# Redesigning an antibody Fv against Peptoniphilus homoserine dehydrogenase

The target is homoserine dehydrogenase from Peptoniphilus, possibly just one domain of it.

Target sequence: MRIGIIGYGNVGKAFVKLLKIKNKYLETLGINPILTYVLDSKGGIYNSNGIDFDNVIISESLKSNELYDKKINFDFLMSNKDIDVLME

Starting antibody, numbered sequentially along each chain: VH: QVQLKESGPGLVQPSQTLSLTCTVSGFSLTTYSVNWVRQATGRGLEWMGGVYLGGIELYNSALKSRLTITRDTSKSQVFLKMHSLQSEDTATYYCARLGKMPGTDHYALDAWGQGTTVTVSS VL: DIQMTQSPASLSASLGETVTIECRASEDDDDPIAWYQQKPGKSPQLLIYNTDNLYTGVPSRFSGSGSGTQYSLKINSLQSEDVASYFCQHKSYEGITFGGGTKLELK

In silico complex, binder last:
Amino acid sequence: MRIGIIGYGNVGKAFVKLLKIKNKYLETLGINPILTYVLDSKGGIYNSNGIDFDNVIISESLKSNELYDKKINFDFLMSNKDIDVLME
Amino acid sequence: QVQLKESGPGLVQPSQTLSLTCTVSGFSLTTYSVNWVRQATGRGLEWMGGVYLGGIELYNSALKSRLTITRDTSKSQVFLKMHSLQSEDTATYYCARLGKMPGTDHYALDAWGQGTTVTVSS
Amino acid sequence: DIQMTQSPASLSASLGETVTIECRASEDDDDPIAWYQQKPGKSPQLLIYNTDNLYTGVPSRFSGSGSGTQYSLKINSLQSEDVASYFCQHKSYEGITFGGGTKLELK
């Protein structure tokens, strides 16, 4: 299951932490969560092979991440559509 | 105190596989990413790829089909493996650390190894 | 894939002259760039980051400027230790791209 997140405030960060904690449980259900997008209002992070949960959780803001790019915005996500589920 | 050092064979045969090691000290591979850059004699710099935080791998699209970059964080080592060598692969190979620049969100290659010269025999 | 076109490819100048090296991006993505200096027989070294910030230890005779697709590296009062090749560099979510380089020599 390929997951995108729009908004990386307290709720978005909590969701990534929950995915990390429940990852093995979700796998027993046949769900393999792969985080492909994390966006804020100005840009985001994208990787087709998945974004590491800890790398995003550690970041104080998405903007300070080495893979953050202003090109990775909502229009990019809608054009590139590498997701099964989009969370706001 | 930050150091990177490339090592590997200086001479390889065409169609063989190149294996290089970058050994780092003074920083952790869990907090800094490392990239490989090569330079043919008298030519410019060509980014090959890198291992980024979280184990994410990025590759130059022109090299991606034959290039693998990996790391062992416990040994402070980054590896380059490139298949199907040709004479055009003769170059000096550098590893370089990607660091966040002070007071900005910009990342740049702030520490470089001395480079290792690889010759692909004709 | 952003292409970085650097000019001139080579440059000869006298001591004390001011030189300018240019770098053009194929697209305007509002990303800052870096500049690297490579002295003969040595590894590249970071010179300028964030388009116009001097890296630690870089003499103030160096300056960077630009925005959009046009970027410049300027060396005021050229000195003999400035004989080197200079490379601009862009970084995006896809990776790193270097300009073709400028070889600077003394007349």

Every structure and effect on binding here is a computer prediction, not a measurement.

## Light-chain Glu27Tyr/Tyr93Asn

Light-chain Glu27 starts in a salt bridge with target Lys71. Tyr93 lies against target Asp69, Lys71, Ile72 and Phe76, and its backbone hydrogen-bonds to Asp69. Carrying Glu27Tyr/Tyr93Asn, the binder forms a stronger predicted interaction, and this becomes the working design.

Tyr27 only grazes Lys71. Asn93 keeps the Asp69 bond and adds hydrogen bonds to the backbone of target Tyr46 and Leu67. These may outweigh the lost charge pairing, though the two changes are not separated here.

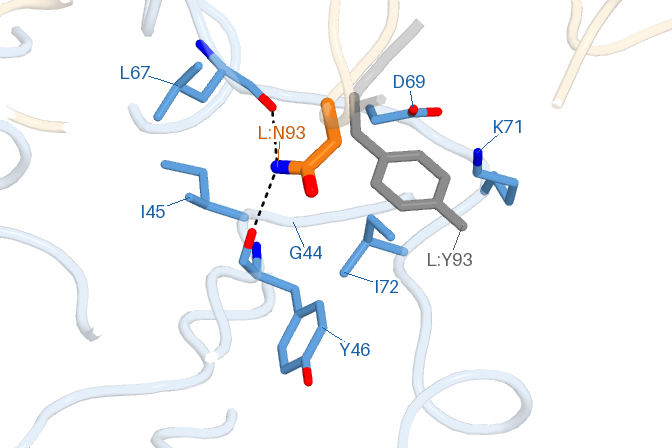
Light-chain Tyr93Asn near target Tyr46, Leu67 and Asp69, with the old side chain gray, the new one orange and target residues blue. These views use one predicted model apiece and draw its polar contacts as dashes; only those that persist from model to model count as bonds in the text.

## Heavy-chain Leu53Ser/Gly54Lys/Glu57Thr

Heavy-chain Leu53 rests on target Glu66 and makes backbone hydrogen bonds to target Asn55 and Glu66. Gly54 and Glu57 just brush target Asp52 and Asn47, respectively. What these changes do to predicted binding is weaken it sharply.

The candidate has no reliable docking position and is dropped. Losing leucine's bulk is a plausible cause, but any of the three changes could contribute.

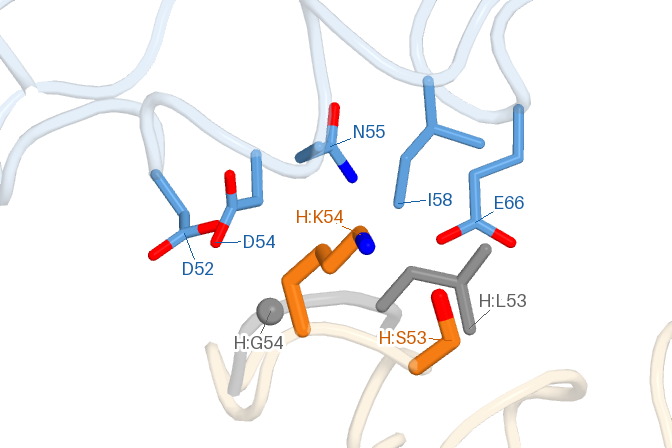
Heavy-chain Leu53Ser/Gly54Lys laid onto the earlier pose, near target Asp52, Asn55 and Glu66.

## Heavy-chain Ile56Val and light-chain Asn93Glu

Heavy-chain Ile56 touches target Ile51, Asp52, Asn55 and Leu67, while light-chain Asn93 bonds to the target backbone. Honestly, this candidate looks like a big step backward in the prediction.

It cannot be placed with confidence and is discarded. Glutamate's side chain cannot donate hydrogen bonds as asparagine's does and would bring negative charge beside target Asp69. The shorter valine may also cost some packing.

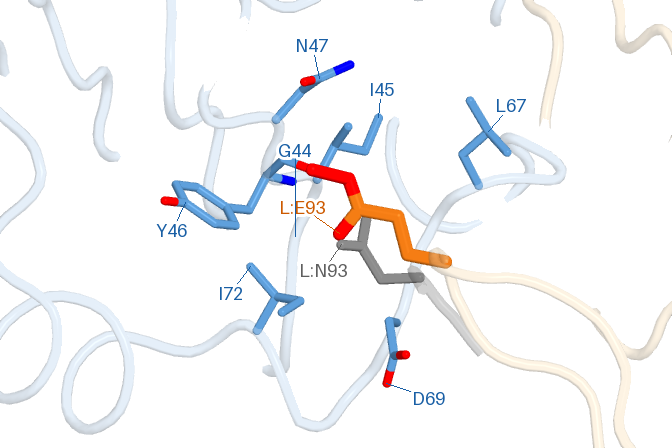
Light-chain Asn93Glu with target Tyr46, Leu67 and Asp69.

## Heavy-chain Glu57Gln and light-chain Asn53Thr/Asn93Tyr

Heavy-chain Glu57 skims target Asn47, light-chain Asn53 has no lasting contact, and Asn93 bonds to target Tyr46, Leu67 and Asp69. With these changes in place, the modelled target is engaged worse than by the working design, which stays.

Gln57 and Thr53 hold nothing on the target. Tyr93 regains target Phe76 but gives up the Tyr46 and Leu67 bonds, making it the likeliest cause.

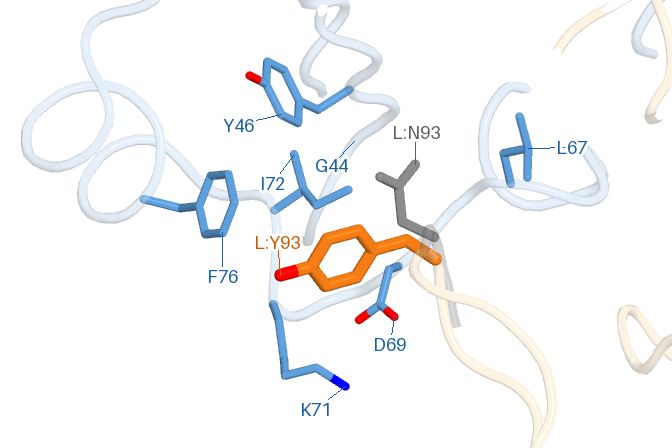
Light-chain Asn93Tyr among target Tyr46, Leu67, Asp69 and Phe76.

## Light-chain Pro32Arg

Light-chain Pro32 makes no consistent contact with the target. Owing to Pro32Arg, the predicted complex strengthens, and the change joins the working design.

Arg32 makes no consistent contact either, and heavy-chain Leu53 and Ile56 actually lose their hold on target Asn55, so contacts do not explain the gain. Arginine might offset the neighboring run of acidic light-chain residues, or the loop may benefit from losing proline's rigidity.

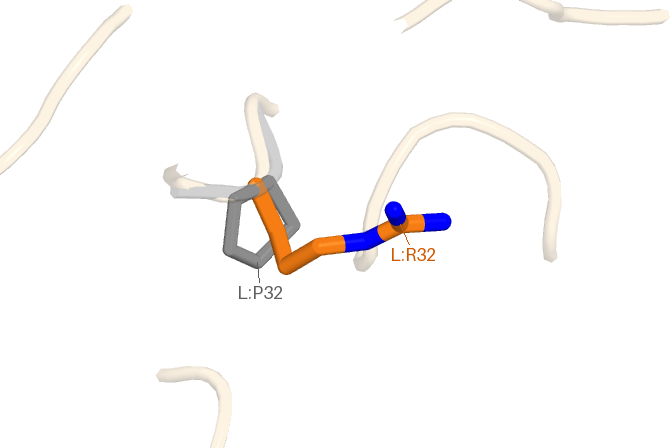
Light-chain Pro32Arg, with no target residue close enough to draw.

## Heavy-chain Gly54Lys/Gly55Asn and light-chain Tyr27Glu

Heavy-chain Gly54 sits at the edge of target Asp52, and Gly55 has no stable contact. Light-chain Tyr27, which returns to its original glutamate, grazes target Lys71. One would expect this candidate to bind more tightly than the working design, and all three changes are carried forward.

Lys54 lies along target Asp52, Asp54, Asn55 and Ile58, while heavy-chain Asn55 hydrogen-bonds to target Asp52. Leu53 and Ile56 recover their contacts with target Asn55. Glu27 does not recover its salt bridge, so the gain probably comes from putting a positive charge and a hydrogen-bond donor against an acidic patch.

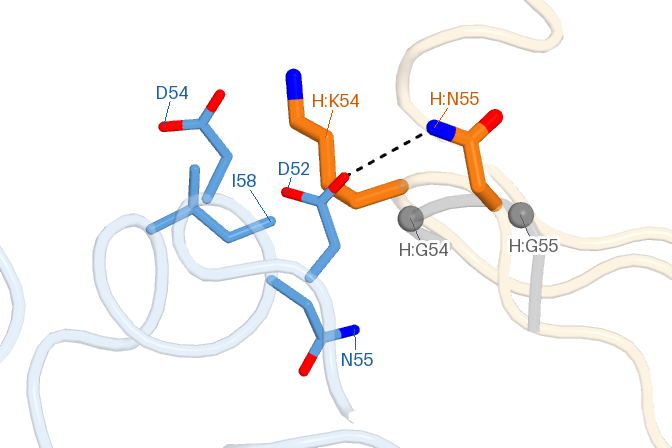
Heavy-chain Gly54Lys/Gly55Asn beside target Asp52, Asp54, Asn55 and Ile58.

## Heavy-chain Leu53Pro

Heavy-chain Leu53 now nestles against target Ile58 and Glu66, with backbone bonds to target Asn55 and Glu66. Carrying Leu53Pro, the binder forms a far weaker predicted interaction, so leucine stays.

Only the bond to Asn55 survives. Proline has no backbone NH to donate, which probably explains the lost Glu66 bond, and its ring does not reproduce leucine's packing.

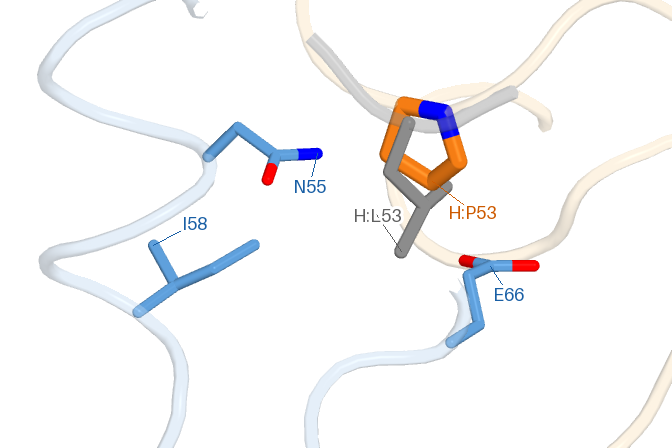
Heavy-chain Leu53Pro with target Asn55, Ile58 and Glu66.

## Light-chain Glu94Leu

Light-chain Glu94 forms a salt bridge with target Lys71 but also sits near the like charge of target Asp69. What Glu94Leu does to predicted binding is leave it about as is, and it is not adopted.

Leu94 makes no lasting contact, and the salt bridge from heavy-chain Asp105 to target Lys63 also disappears. The lost attraction and relieved repulsion may roughly cancel.

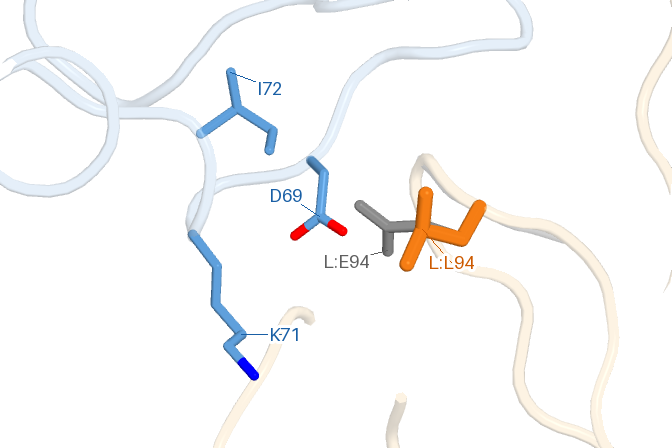
Light-chain Glu94Leu near target Asp69, Lys71 and Ile72.

## Heavy-chain Leu58Phe

Heavy-chain Leu58 has only a glancing contact with target Asn47. Honestly, the Leu58Phe candidate looks like a major step backward in the model.

No convincing bound arrangement emerges, and leucine is kept. So light a contact does not explain the loss, though a rigid ring might crowd the interface or disturb its own loop.

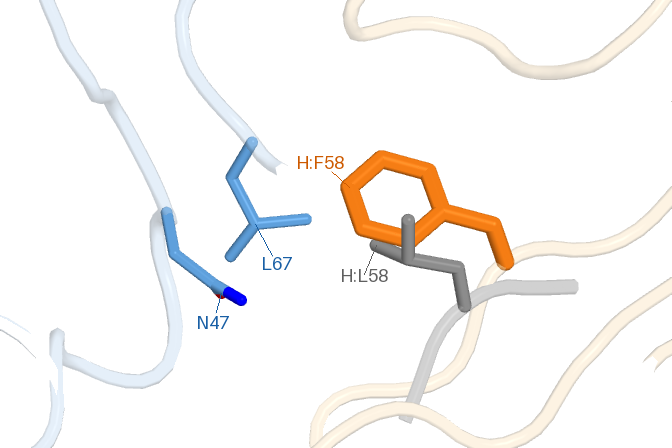
Heavy-chain Leu58Phe beside target Asn47 and Leu67.

## Heavy-chain Ile56Leu/Gly103Asn

Heavy-chain Ile56 leans on target Asn55 and Leu67, while Gly103 has no regular partner. With Ile56Leu/Gly103Asn in place, the target is predicted to be engaged about as well as by the working design, which is unchanged.

Leu56 keeps Leu67 but loses target Asn55, and Asn103 adds no contact. A similarly sized hydrophobic side chain seems to suffice at position 56.

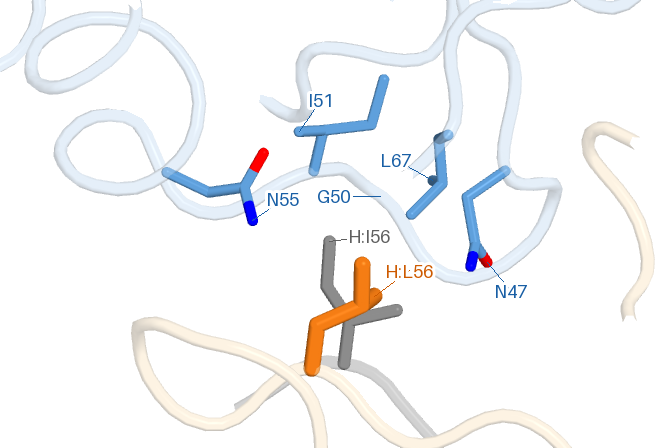
Heavy-chain Ile56Leu near target Asn55 and Leu67.

## Heavy-chain Glu57Thr and light-chain Asp31Glu

Neither heavy-chain Glu57 nor light-chain Asp31 consistently touches the target now. After these changes, the computed complex stays about as strong as before, and neither is kept.

The new side chains also find no partner. Since Thr57 is tolerated here and Lys54 is in the working design, Leu53Ser becomes the main suspect in the earlier Leu53Ser/Gly54Lys/Glu57Thr candidate.

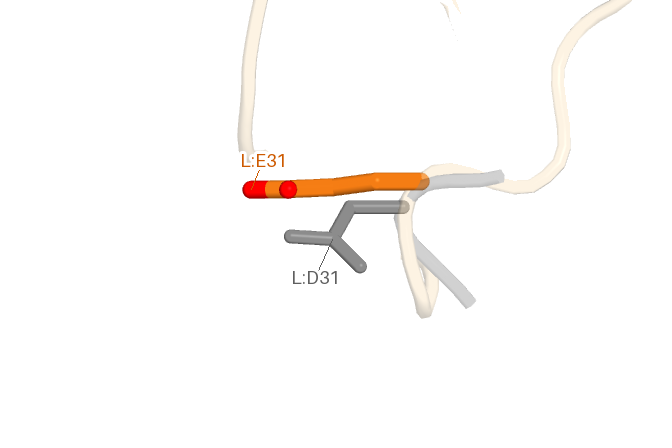
Light-chain Asp31Glu, with no target residue near enough to show.

## Heavy-chain Leu53Thr

This change again replaces the leucine that rests on target Ile58 and Glu66. One would expect the Leu53Thr candidate to bind far more weakly than the working design, and it is set aside.

Thr53 hydrogen-bonds to Glu66 through both backbone and side chain. However, leucine's packing and the bond to target Asn55 are gone, and heavy-chain Lys54 slips off Ile58. Together with serine and proline, this suggests the site needs leucine's nonpolar reach, which an extra hydrogen bond cannot replace.

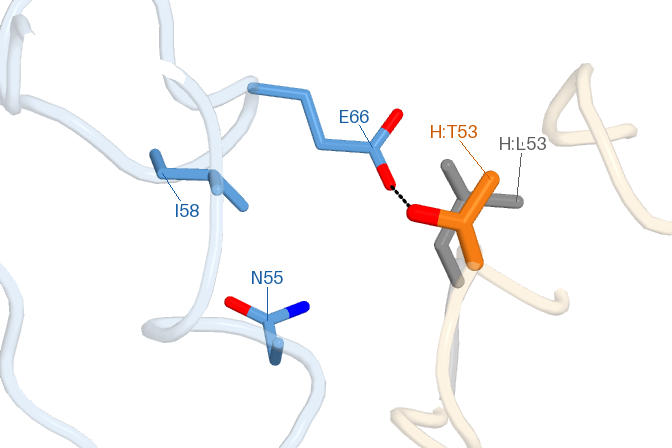
Heavy-chain Leu53Thr with target Asn55, Ile58 and Glu66.

## Heavy-chain Lys54Gln

Heavy-chain Lys54 stretches across target Asp52, Asp54, Asn55 and Ile58. Carrying Lys54Gln, the binder forms a weaker predicted interaction, so lysine remains.

Gln54 keeps these contacts except Ile58, and heavy-chain Asn55 loses its bond to target Asp52. Lysine's length and its charge near the aspartates probably both help.

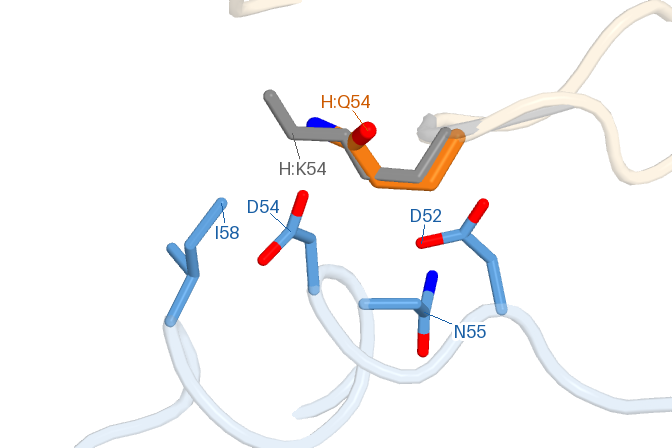
Heavy-chain Lys54Gln against target Asp52, Asp54, Asn55 and Ile58.

## Heavy-chain Leu98Tyr/Met101Ala/Thr104Ser

Heavy-chain Leu98 just reaches target Glu66, while Met101 and Thr104 have no persistent contacts. What this trio does to predicted binding is weaken it, and none is retained.

Tyr98 settles against Glu66, and Ala101 and Ser104 remain uninvolved. Meanwhile, heavy-chain Lys100 loses target Ser64 and Tyr107 loses target Asn65. The loop may have shifted, though no single change can be blamed.

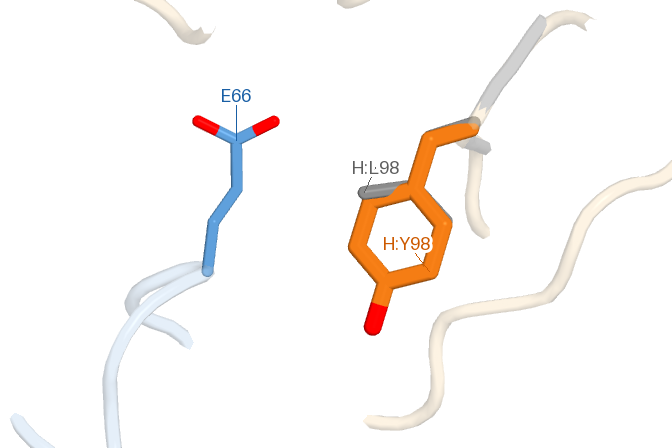
Heavy-chain Leu98Tyr next to target Glu66.

## Light-chain Asn93Tyr

Light-chain Asn93 currently touches target Tyr46, Asp69 and Ile72, hydrogen-bonding to Asp69 and the Tyr46 backbone. Honestly, Asn93Tyr on its own looks like a step backward in the prediction, and asparagine stays.

Tyr93 keeps the packing and the Asp69 bond and adds target Phe76, but loses the Tyr46 hydrogen bond. That polar link appears to be worth more than extra aromatic contact.

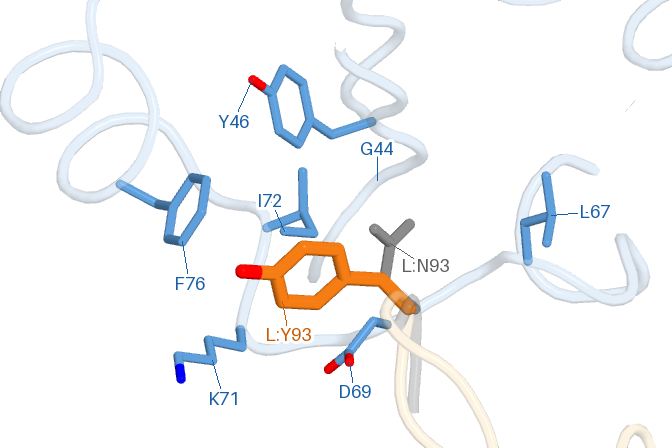
Light-chain Asn93Tyr with target Tyr46, Asp69, Ile72 and Phe76.

## Heavy-chain Ile56Leu/Gly103Asn/His106Tyr

Heavy-chain Ile56 contacts target Asn55 and Leu67, whereas Gly103 and His106 have no firm contact. With these changes in place, the modelled target is engaged worse than by the working design, so they are dropped.

Leu56 again keeps only Leu67, and Asn103 and Tyr106 gain nothing. Heavy-chain Lys100 and Tyr107 lose packing against target Ser64, and heavy-chain Asn55 loses its Asp52 bond. The first two changes were neutral together, which points to His106Tyr, perhaps acting through loop shape.

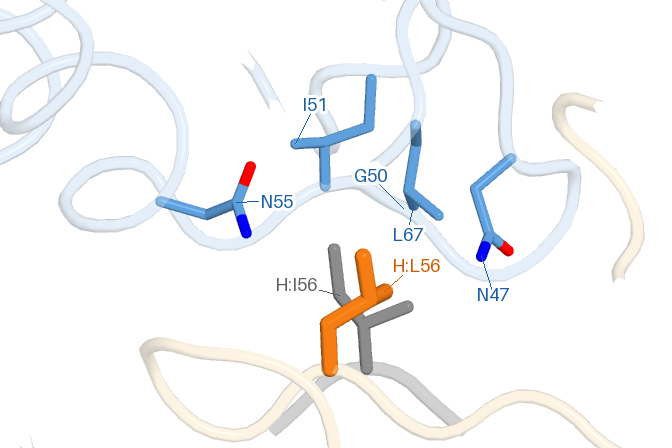
Heavy-chain Ile56Leu beside target Asn55 and Leu67.

## The resulting design and what the target wants

The best design carries heavy-chain Gly54Lys/Gly55Asn and light-chain Pro32Arg/Tyr93Asn. It is predicted to bind far better than the starting antibody, with a confidently modelled interface.

Final sequence: VH: QVQLKESGPGLVQPSQTLSLTCTVSGFSLTTYSVNWVRQATGRGLEWMGGVYLKNIELYNSALKSRLTITRDTSKSQVFLKMHSLQSEDTATYYCARLGKMPGTDHYALDAWGQGTTVTVSS VL: DIQMTQSPASLSASLGETVTIECRASEDDDDRIAWYQQKPGKSPQLLIYNTDNLYTGVPSRFSGSGSGTQYSLKINSLQSEDVASYFCQHKSNEGITFGGGTKLELK

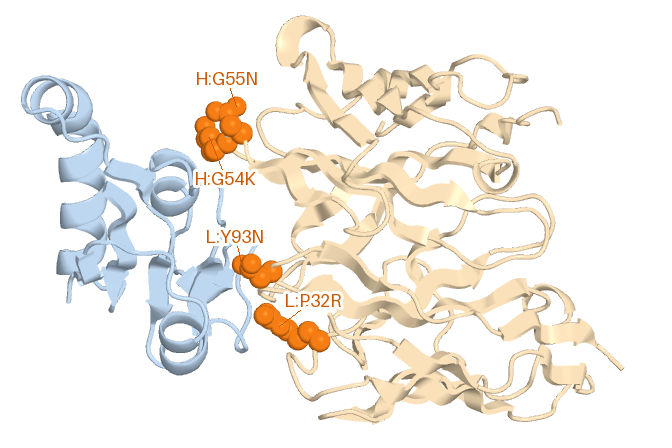
The whole final complex, with the target pale blue, the binder pale orange and side chains that differ from the start as orange spheres.

The predictions favor a grip centered on target Glu66, which is hydrogen-bonded by heavy-chain Ser33, the Leu53 backbone and light-chain Lys91, and flanked by heavy-chain Tyr52 and Tyr107. Heavy-chain Lys100, Asp105 and Tyr107 hold the adjoining stretch from target Lys63 to Asn65.

On the heavy chain, they favor leucine at 53 against target Ile58 and Glu66, a long positive side chain at 54 and a hydrogen-bonding asparagine at 55 beside target Asp52, and isoleucine or leucine at 56 against target Leu67. On the light chain, they favor a small amide at 93 that can bond to the target Tyr46 backbone, and arginine over proline at 32, for reasons that remain unclear.

They disfavor small polar residues or proline at heavy-chain 53, phenylalanine at heavy-chain 58, and tyrosine or probably glutamate at light-chain 93. Adding tyrosine at heavy-chain 98 or 106 also looks risky, though both were tried only alongside other changes.